# Side-chain changes in a minibinder against a DUF4145 protein

The target is a bacterial DUF4145 domain-containing protein.

Target sequence: MTEDERWTHLVALDDELLKRGVLLPEWCTFIVRDVDMAFAAGGYLAAILTAVSGIETYLRSEYSITRKERLAELIDQAEIDANLKADLHALRKYRNKWVHVDNPWEDEELPEHSDMIEGELEEIAIFAVRALRRTIYKNQWV

Starting binder sequence: MSEEEVVREIRRLLERMRELAKSDAPDAEERFLETKEELKELFRENPKMSIFSYEIFLLMNALRRKLRR

The predicted pose of the binder on its target:
Amino acid sequence: MTEDERWTHLVALDDELLKRGVLLPEWCTFIVRDVDMAFAAGGYLAAILTAVSGIETYLRSEYSITRKERLAELIDQAEIDANLKADLHALRKYRNKWVHVDNPWEDEELPEHSDMIEGELEEIAIFAVRALRRTIYKNQWV
Amino acid sequence: MSEEEVVREIRRLLERMRELAKSDAPDAEERFLETKEELKELFRENPKMSIFSYEIFLLMNALRRKLRR
């Protein structure tokens, strides 16, 4: 995708998924903005990690019982359909693959598959920007 | 329109929404929502300008707080 195509994709997602209005926690709006900036620039890993952060922030604001739940617990507690829960768990597990690789010199898979990994990152970033919107646009009114 | 002209128009519409969010006029909410739709059309025509959409979410919060008073 080109940068223009990525921006067009984000506008089309909002046209599809945001028919009315939503109220977002103010900190979520900054996270969503930075997700979109990263995605549009082709910074797919940054977009994925930031999207998961936005999802977690939103789910904590809406469904947290203790304010200390991990993301997996927040997804399970959320009043969202089973398909979205499954997609969010898949995204969470993919994010964990990247944040728990503290020593990249010991991860043998990344050096061998760089072109394939870039294609995978693009695919998951597209999935992530949609999953973020499916989550934060669930309770529409206005 | 040039990119600079589009940005100026977006900022003008956002400022109008900000004023309407504070307004006590009986039609302020309707005009706020109409202005939001004008902005969304500019985003369809100029997709990268949709980066300004986060300000719409902040202004929706401001409008909601006013209506709850």

All structures and binding outcomes described here are computed predictions, with no experimental measurement behind them.

## Lys48Ile and Tyr54His

The first step changes two residues in helix 3 of the starting binder, the initial template. Lys48 rests against target Trp7, and Tyr54 against target Phe30 and Arg33. Put simply, the pair is predicted to make the binder hold the target less tightly, and the template stays.

Ile48 still meets Trp7. His54 touches target Thr29 and Arg33 but not Phe30, and binder Ile51 loses Arg33. The smaller ring may cover this target helix less well, although either change could be responsible.

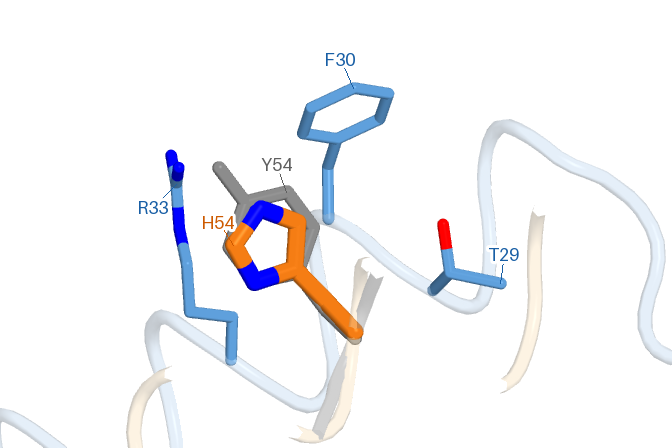
Tyr54His beside target Thr29, Phe30 and Arg33, with the old side chain in gray, the new one in orange and target residues in blue. Only one of the repeated predictions is pictured each time, with dashes for its possible hydrogen bonds; the text counts only contacts that most of the models share.

## Arg64His

Arg64, in binder helix 3, lies against Leu23 in a target loop. The Arg64His form is predicted to perform better than the template and replaces it. Histidine touches the same leucine, so the contacts do not explain the gain.

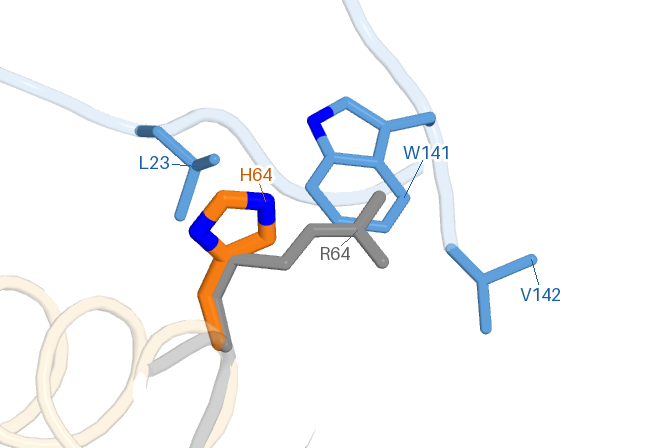
Arg64His with target Leu23, Trp141 and Val142.

## Leu33Trp

Leu33, in binder helix 2, contacts the target's terminal Val142. Placed in the template, Leu33Trp shifts predicted binding favorably and is carried forward.

The tryptophan lies against target loop residues Arg20, Gly21 and Trp141, and binder Phe43 picks up target Val11. The broad indole ring probably helps by spanning two loop segments, offering a flat face to the arginine, the exposed glycine backbone and the target's own tryptophan.

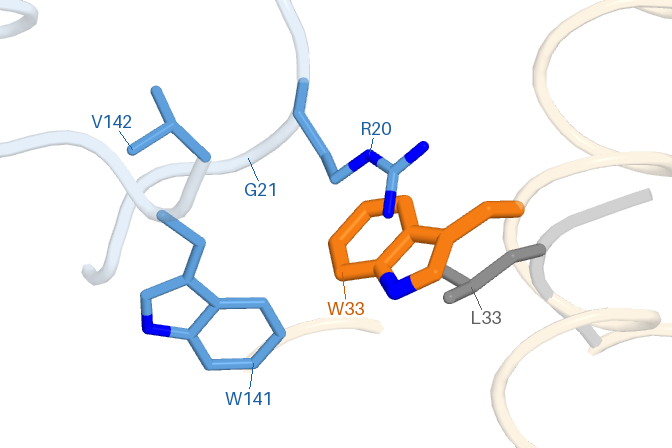
Leu33Trp with target Arg20, Gly21, Trp141 and Val142.

## Arg65Gln

Arg65, in binder helix 3, forms a salt bridge with target Glu26. The Arg65Gln variant performs on par with the template in the prediction and is not adopted.

Glutamine makes no persistent target contact, while binder Asn61 gains one with target Leu23. The salt bridge appears dispensable, perhaps because water competes for charged groups near the end of the helix.

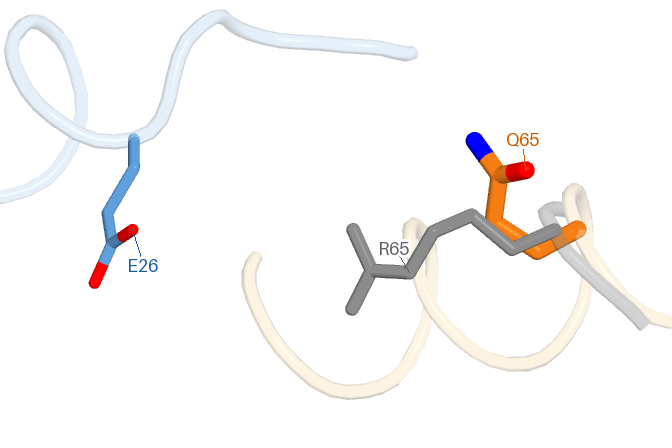
Arg65Gln with target Glu26.

## Trp33Tyr

This step returns to binder Trp33, which covers target Arg20, Gly21 and Trp141. On this prediction, Trp33Tyr would make binding weaker, so tryptophan stays.

Tyrosine only grazes Trp141, and binder Leu63 loses its own contact with that residue. The phenol ring, with its polar hydroxyl, seems to settle poorly between the loops.

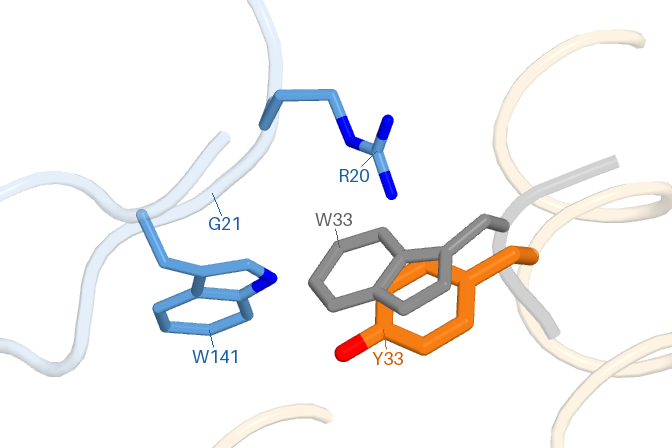
Trp33Tyr with target Arg20, Gly21 and Trp141.

## Glu30Arg

Glu30, in binder helix 2, has no lasting contact with the target. The computed verdict on Glu30Arg is neutral, and the template is unchanged.

Arginine finds no stable partner either, and binder Phe43 slips off target Val11. The charge reversal probably matters little because neither side chain engages the target.

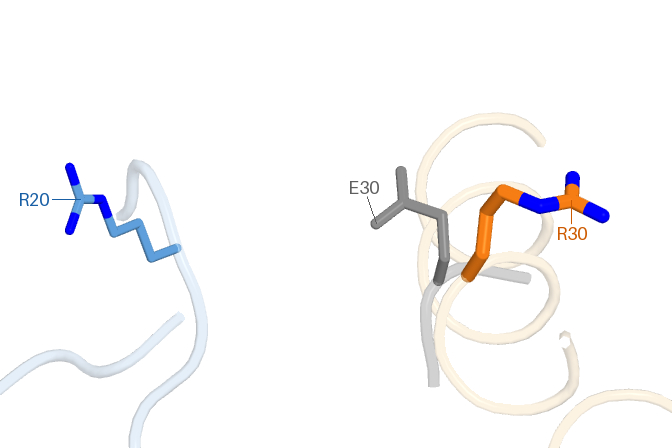
Glu30Arg with target Arg20.

## Lys40Arg and Ser53Gln

Lys40, in binder helix 2, only brushes target Asp15 and Leu18, while Ser53, in helix 3, makes no consistent contact. Put simply, the two changes are predicted to make the binder grip more tightly, and both enter the template.

Arg40 forms a salt bridge with Asp15 and a hydrogen bond to the backbone of target Val11. Gln53 lightly touches target Asp14 and Leu18. Arginine's guanidinium group can serve a carboxylate and a backbone carbonyl at once, a plausible source of the gain, but neither change is tested alone.

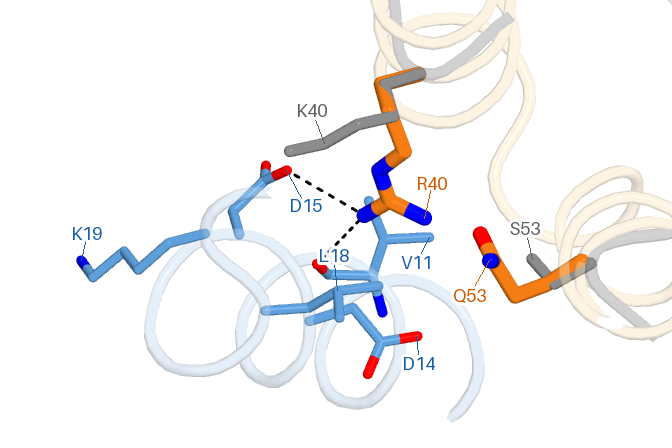
Lys40Arg and Ser53Gln with target Val11, Asp14, Asp15, Leu18 and Lys19.

## Leu58Phe

Leu58, in binder helix 3, rests on target Glu26. The Leu58Phe form is expected to bind about as well as the template, which keeps leucine.

Phenylalanine reaches target Thr29 and Phe30 as well as Glu26, and binder Asn61 gains target Leu23. However, binder Tyr54 loses Phe30, so the larger ring may largely take over surface that its neighbor already covered.

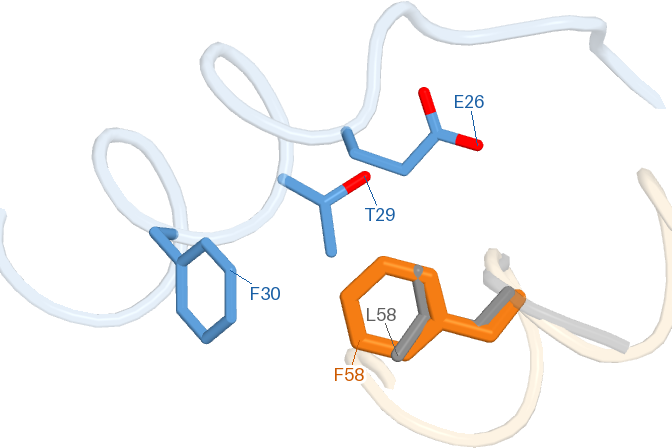
Leu58Phe with target Glu26, Thr29 and Phe30.

## Phe43Tyr

Phe43, in binder helix 2, makes marginal contact with target Val11. Introduced into the template, Phe43Tyr shifts predicted binding unfavorably and is dropped.

Tyrosine sits more firmly against Val11, so the contacts do not account for the loss. One possibility is that a polar group is costly in these nonpolar surroundings.

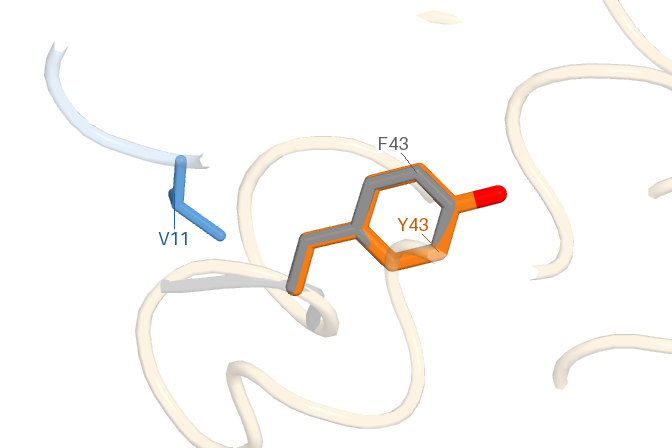
Phe43Tyr with target Val11.

## Lys48Leu and Tyr54Asp

In the template, Lys48 touches target Trp7, and Tyr54 lies across target Thr29, Phe30 and Arg33. The Lys48Leu/Tyr54Asp variant is predicted to perform far worse and is discarded.

The model cannot place this binder reliably, so no new contacts can be assigned. A carboxylate might be hard to accommodate beside Phe30, even with Arg33 nearby. A nonpolar residue at binder position 48 is also common to this pair and to Lys48Ile/Tyr54His, so the cause remains open.

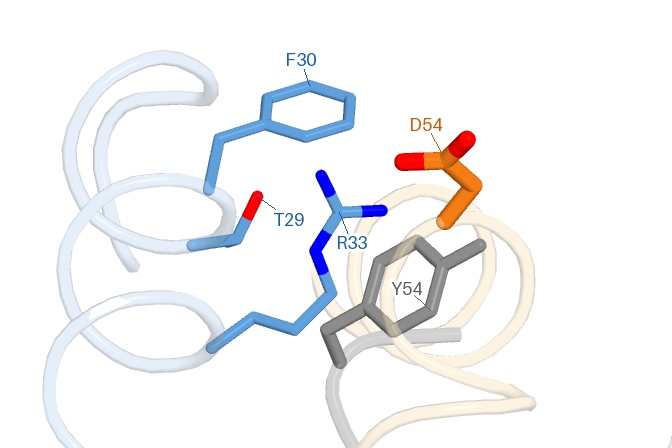
Tyr54Asp, with the variant overlaid on the template's pose, beside target Thr29, Phe30 and Arg33.

## His64Arg

Binder His64 now contacts both Leu23 and Trp141 of the target, and this step restores the starting arginine. On this prediction, His64Arg would make binding essentially no different, and histidine stays.

Arginine touches the same residues. The earlier advantage of histidine is not reproduced here, which suggests that it depends on the rest of the binder.

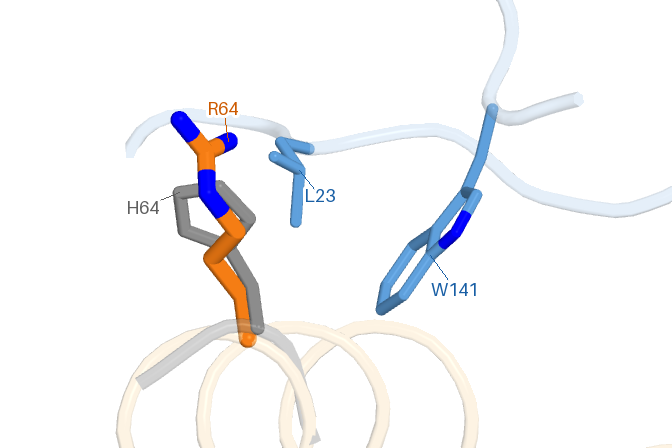
His64Arg with target Leu23 and Trp141.

## Lys48Gln and His64Asp

Both changes lie in binder helix 3, where Lys48 meets target Trp7 and His64 meets target Leu23 and Trp141. The pair is computed to be neutral and is not retained.

Gln48 and Asp64 keep the same partners. Unless their effects cancel, neither position needs a positive charge, and position 64 accepts even a negative one.

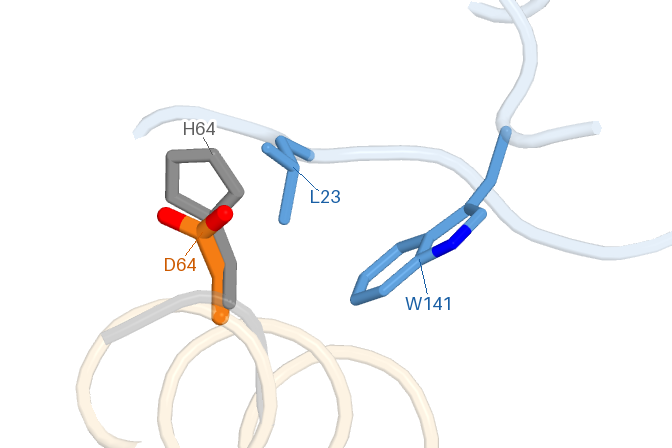
His64Asp with target Leu23 and Trp141.

## Pro47Ala and Ile51Ala

Early in binder helix 3, Pro47 contacts target Trp7 and Thr8, and Ile51 contacts target Trp7, Arg33 and Met37. Put simply, the double alanine binder is predicted to hold on much as before, and the template stands.

Ala47 preserves both of the proline's contacts, whereas Ala51 keeps only Trp7. The reach of isoleucine toward Arg33 and Met37 therefore seems to add little.

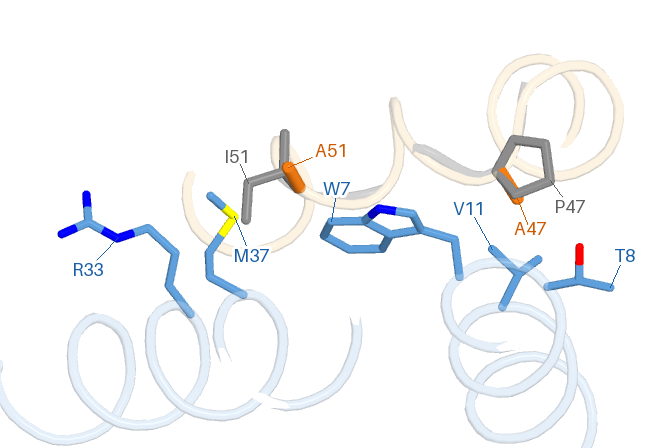
Pro47Ala and Ile51Ala with target Trp7, Thr8, Val11, Arg33 and Met37.

## Ser50Pro

Ser50, in binder helix 3, skims target Trp7 and Val11. The Ser50Pro form is predicted to perform far worse than the template and is set aside.

Proline presses against both residues, but binder Pro47 loses target Trp7 and Thr8, and binder Lys48 loses Trp7. Binder Tyr54 gains contacts with target Val32 and Asp36, including a hydrogen bond to the latter. Proline lacks a backbone amide hydrogen and restricts backbone geometry, so it probably distorts the start of the helix or shifts its seating, at a cost the new contacts do not repay.

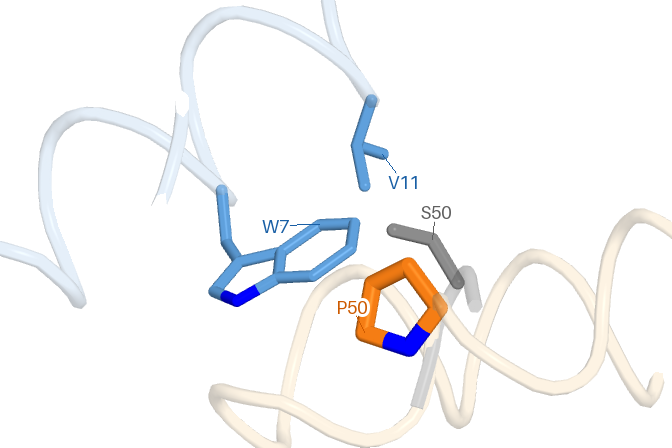
Ser50Pro with target Trp7 and Val11.

## Phe43Asp

This step revisits binder Phe43 and its slight contact with target Val11. In the template, Phe43Asp moves predicted binding in an unfavorable direction, so phenylalanine remains.

Aspartate contacts Val11, while binder Tyr54 loses target Phe30. With tyrosine also disfavored, the position seems to prefer a wholly nonpolar side chain, possibly to support the binder's own helix packing.

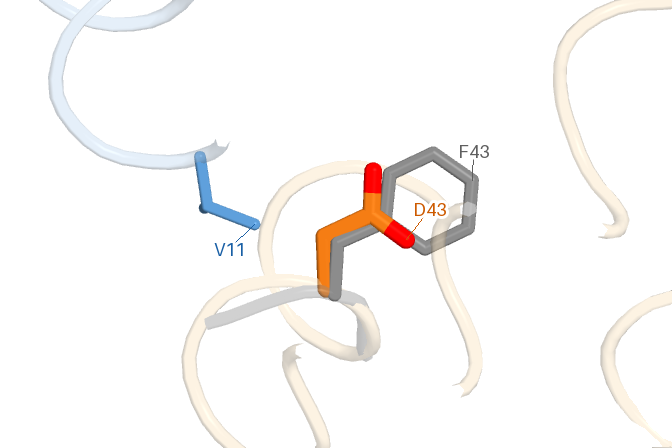
Phe43Asp with target Val11.

## Trp33Phe and Tyr54Ser

Binder Trp33 covers target Arg20, Gly21 and Trp141, and binder Tyr54 covers target Thr29, Phe30 and Arg33. The Trp33Phe/Tyr54Ser variant is predicted to roughly match the template, which is kept.

Phe33 retains Arg20 and Trp141, and Ser54 retains only Arg33. Barring compensation between the changes, position 54 does not require a ring. The result also suggests that tyrosine's difficulty at position 33 comes from its hydroxyl more than its size.

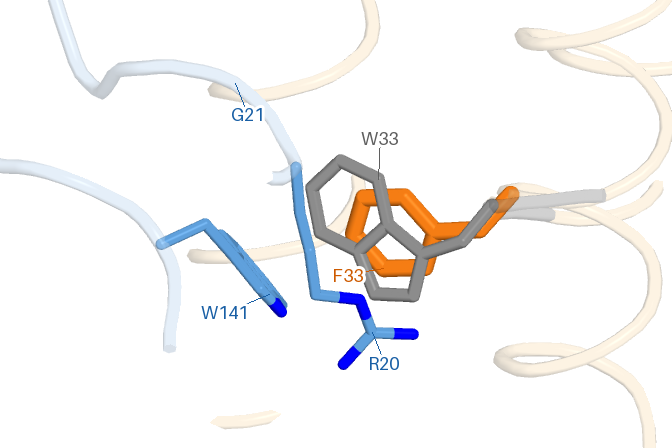
Trp33Phe with target Arg20, Gly21 and Trp141.

## Pro47Met and His64Val

Toward opposite ends of binder helix 3, Pro47 touches target Trp7 and Thr8, and His64 touches target Leu23 and Trp141. On this prediction, the pair would make binding far weaker, and it is not carried forward.

Met47 keeps its partners and adds target Val11, Val64 keeps its partners, and binder Tyr54 loses target Phe30. These differences hardly explain so large a loss. Methionine could crowd a site that accepts proline or alanine, or β-branched valine could destabilize the helix, but the effects cannot be separated.

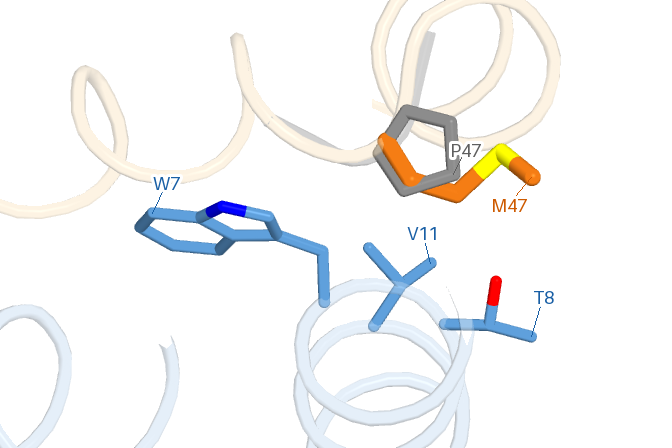
Pro47Met with target Trp7, Thr8 and Val11.

## The resulting design

The best design carries Leu33Trp, Lys40Arg, Ser53Gln and Arg64His. Its interface is modelled with confidence, and it is predicted to bind far better than the starting binder.

Final binder sequence: MSEEEVVREIRRLLERMRELAKSDAPDAEERFWETKEELRELFRENPKMSIFQYEIFLLMNALHRKLRR

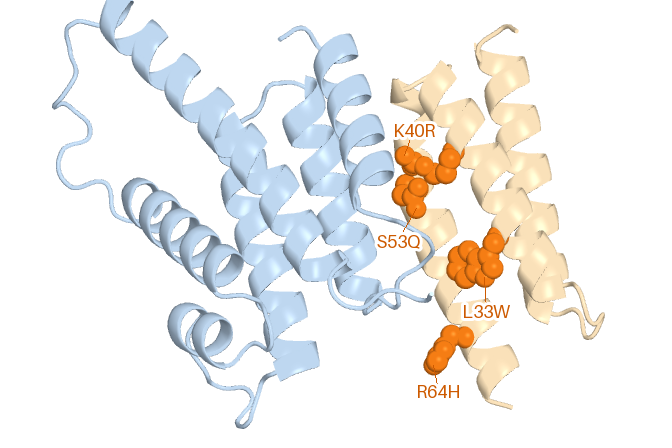
The whole final complex, with the target in pale blue, the binder in pale orange and side chains that differ from the start as orange spheres.

## What the target favors

In binder helix 2, the predictions favor tryptophan at position 33 against target Arg20, Gly21 and Trp141, with phenylalanine a possible substitute. They also favor Arg40, introduced together with Gln53, which joins binder Arg44 in pairing with target Asp15.

In helix 3, Phe57 lies among target Leu18, Val22, Leu24, Thr29 and Tyr137, and Asn61 hydrogen-bonds to target Glu26 and the Leu24 backbone. These residues and Arg44 appear to carry much of the modelled interface, though none is varied. Binder positions 51, 58 and 65 tolerate the substitutions tried, and position 64 accepts histidine, arginine or aspartate.

The predictions argue against tyrosine at binder position 33, tyrosine or aspartate at 43, and proline at 50. They also disfavor Ile48 with His54, Leu48 with Asp54, and Met47 with Val64, each tested only as a pair. Added contact alone does not reliably improve predicted binding to this target.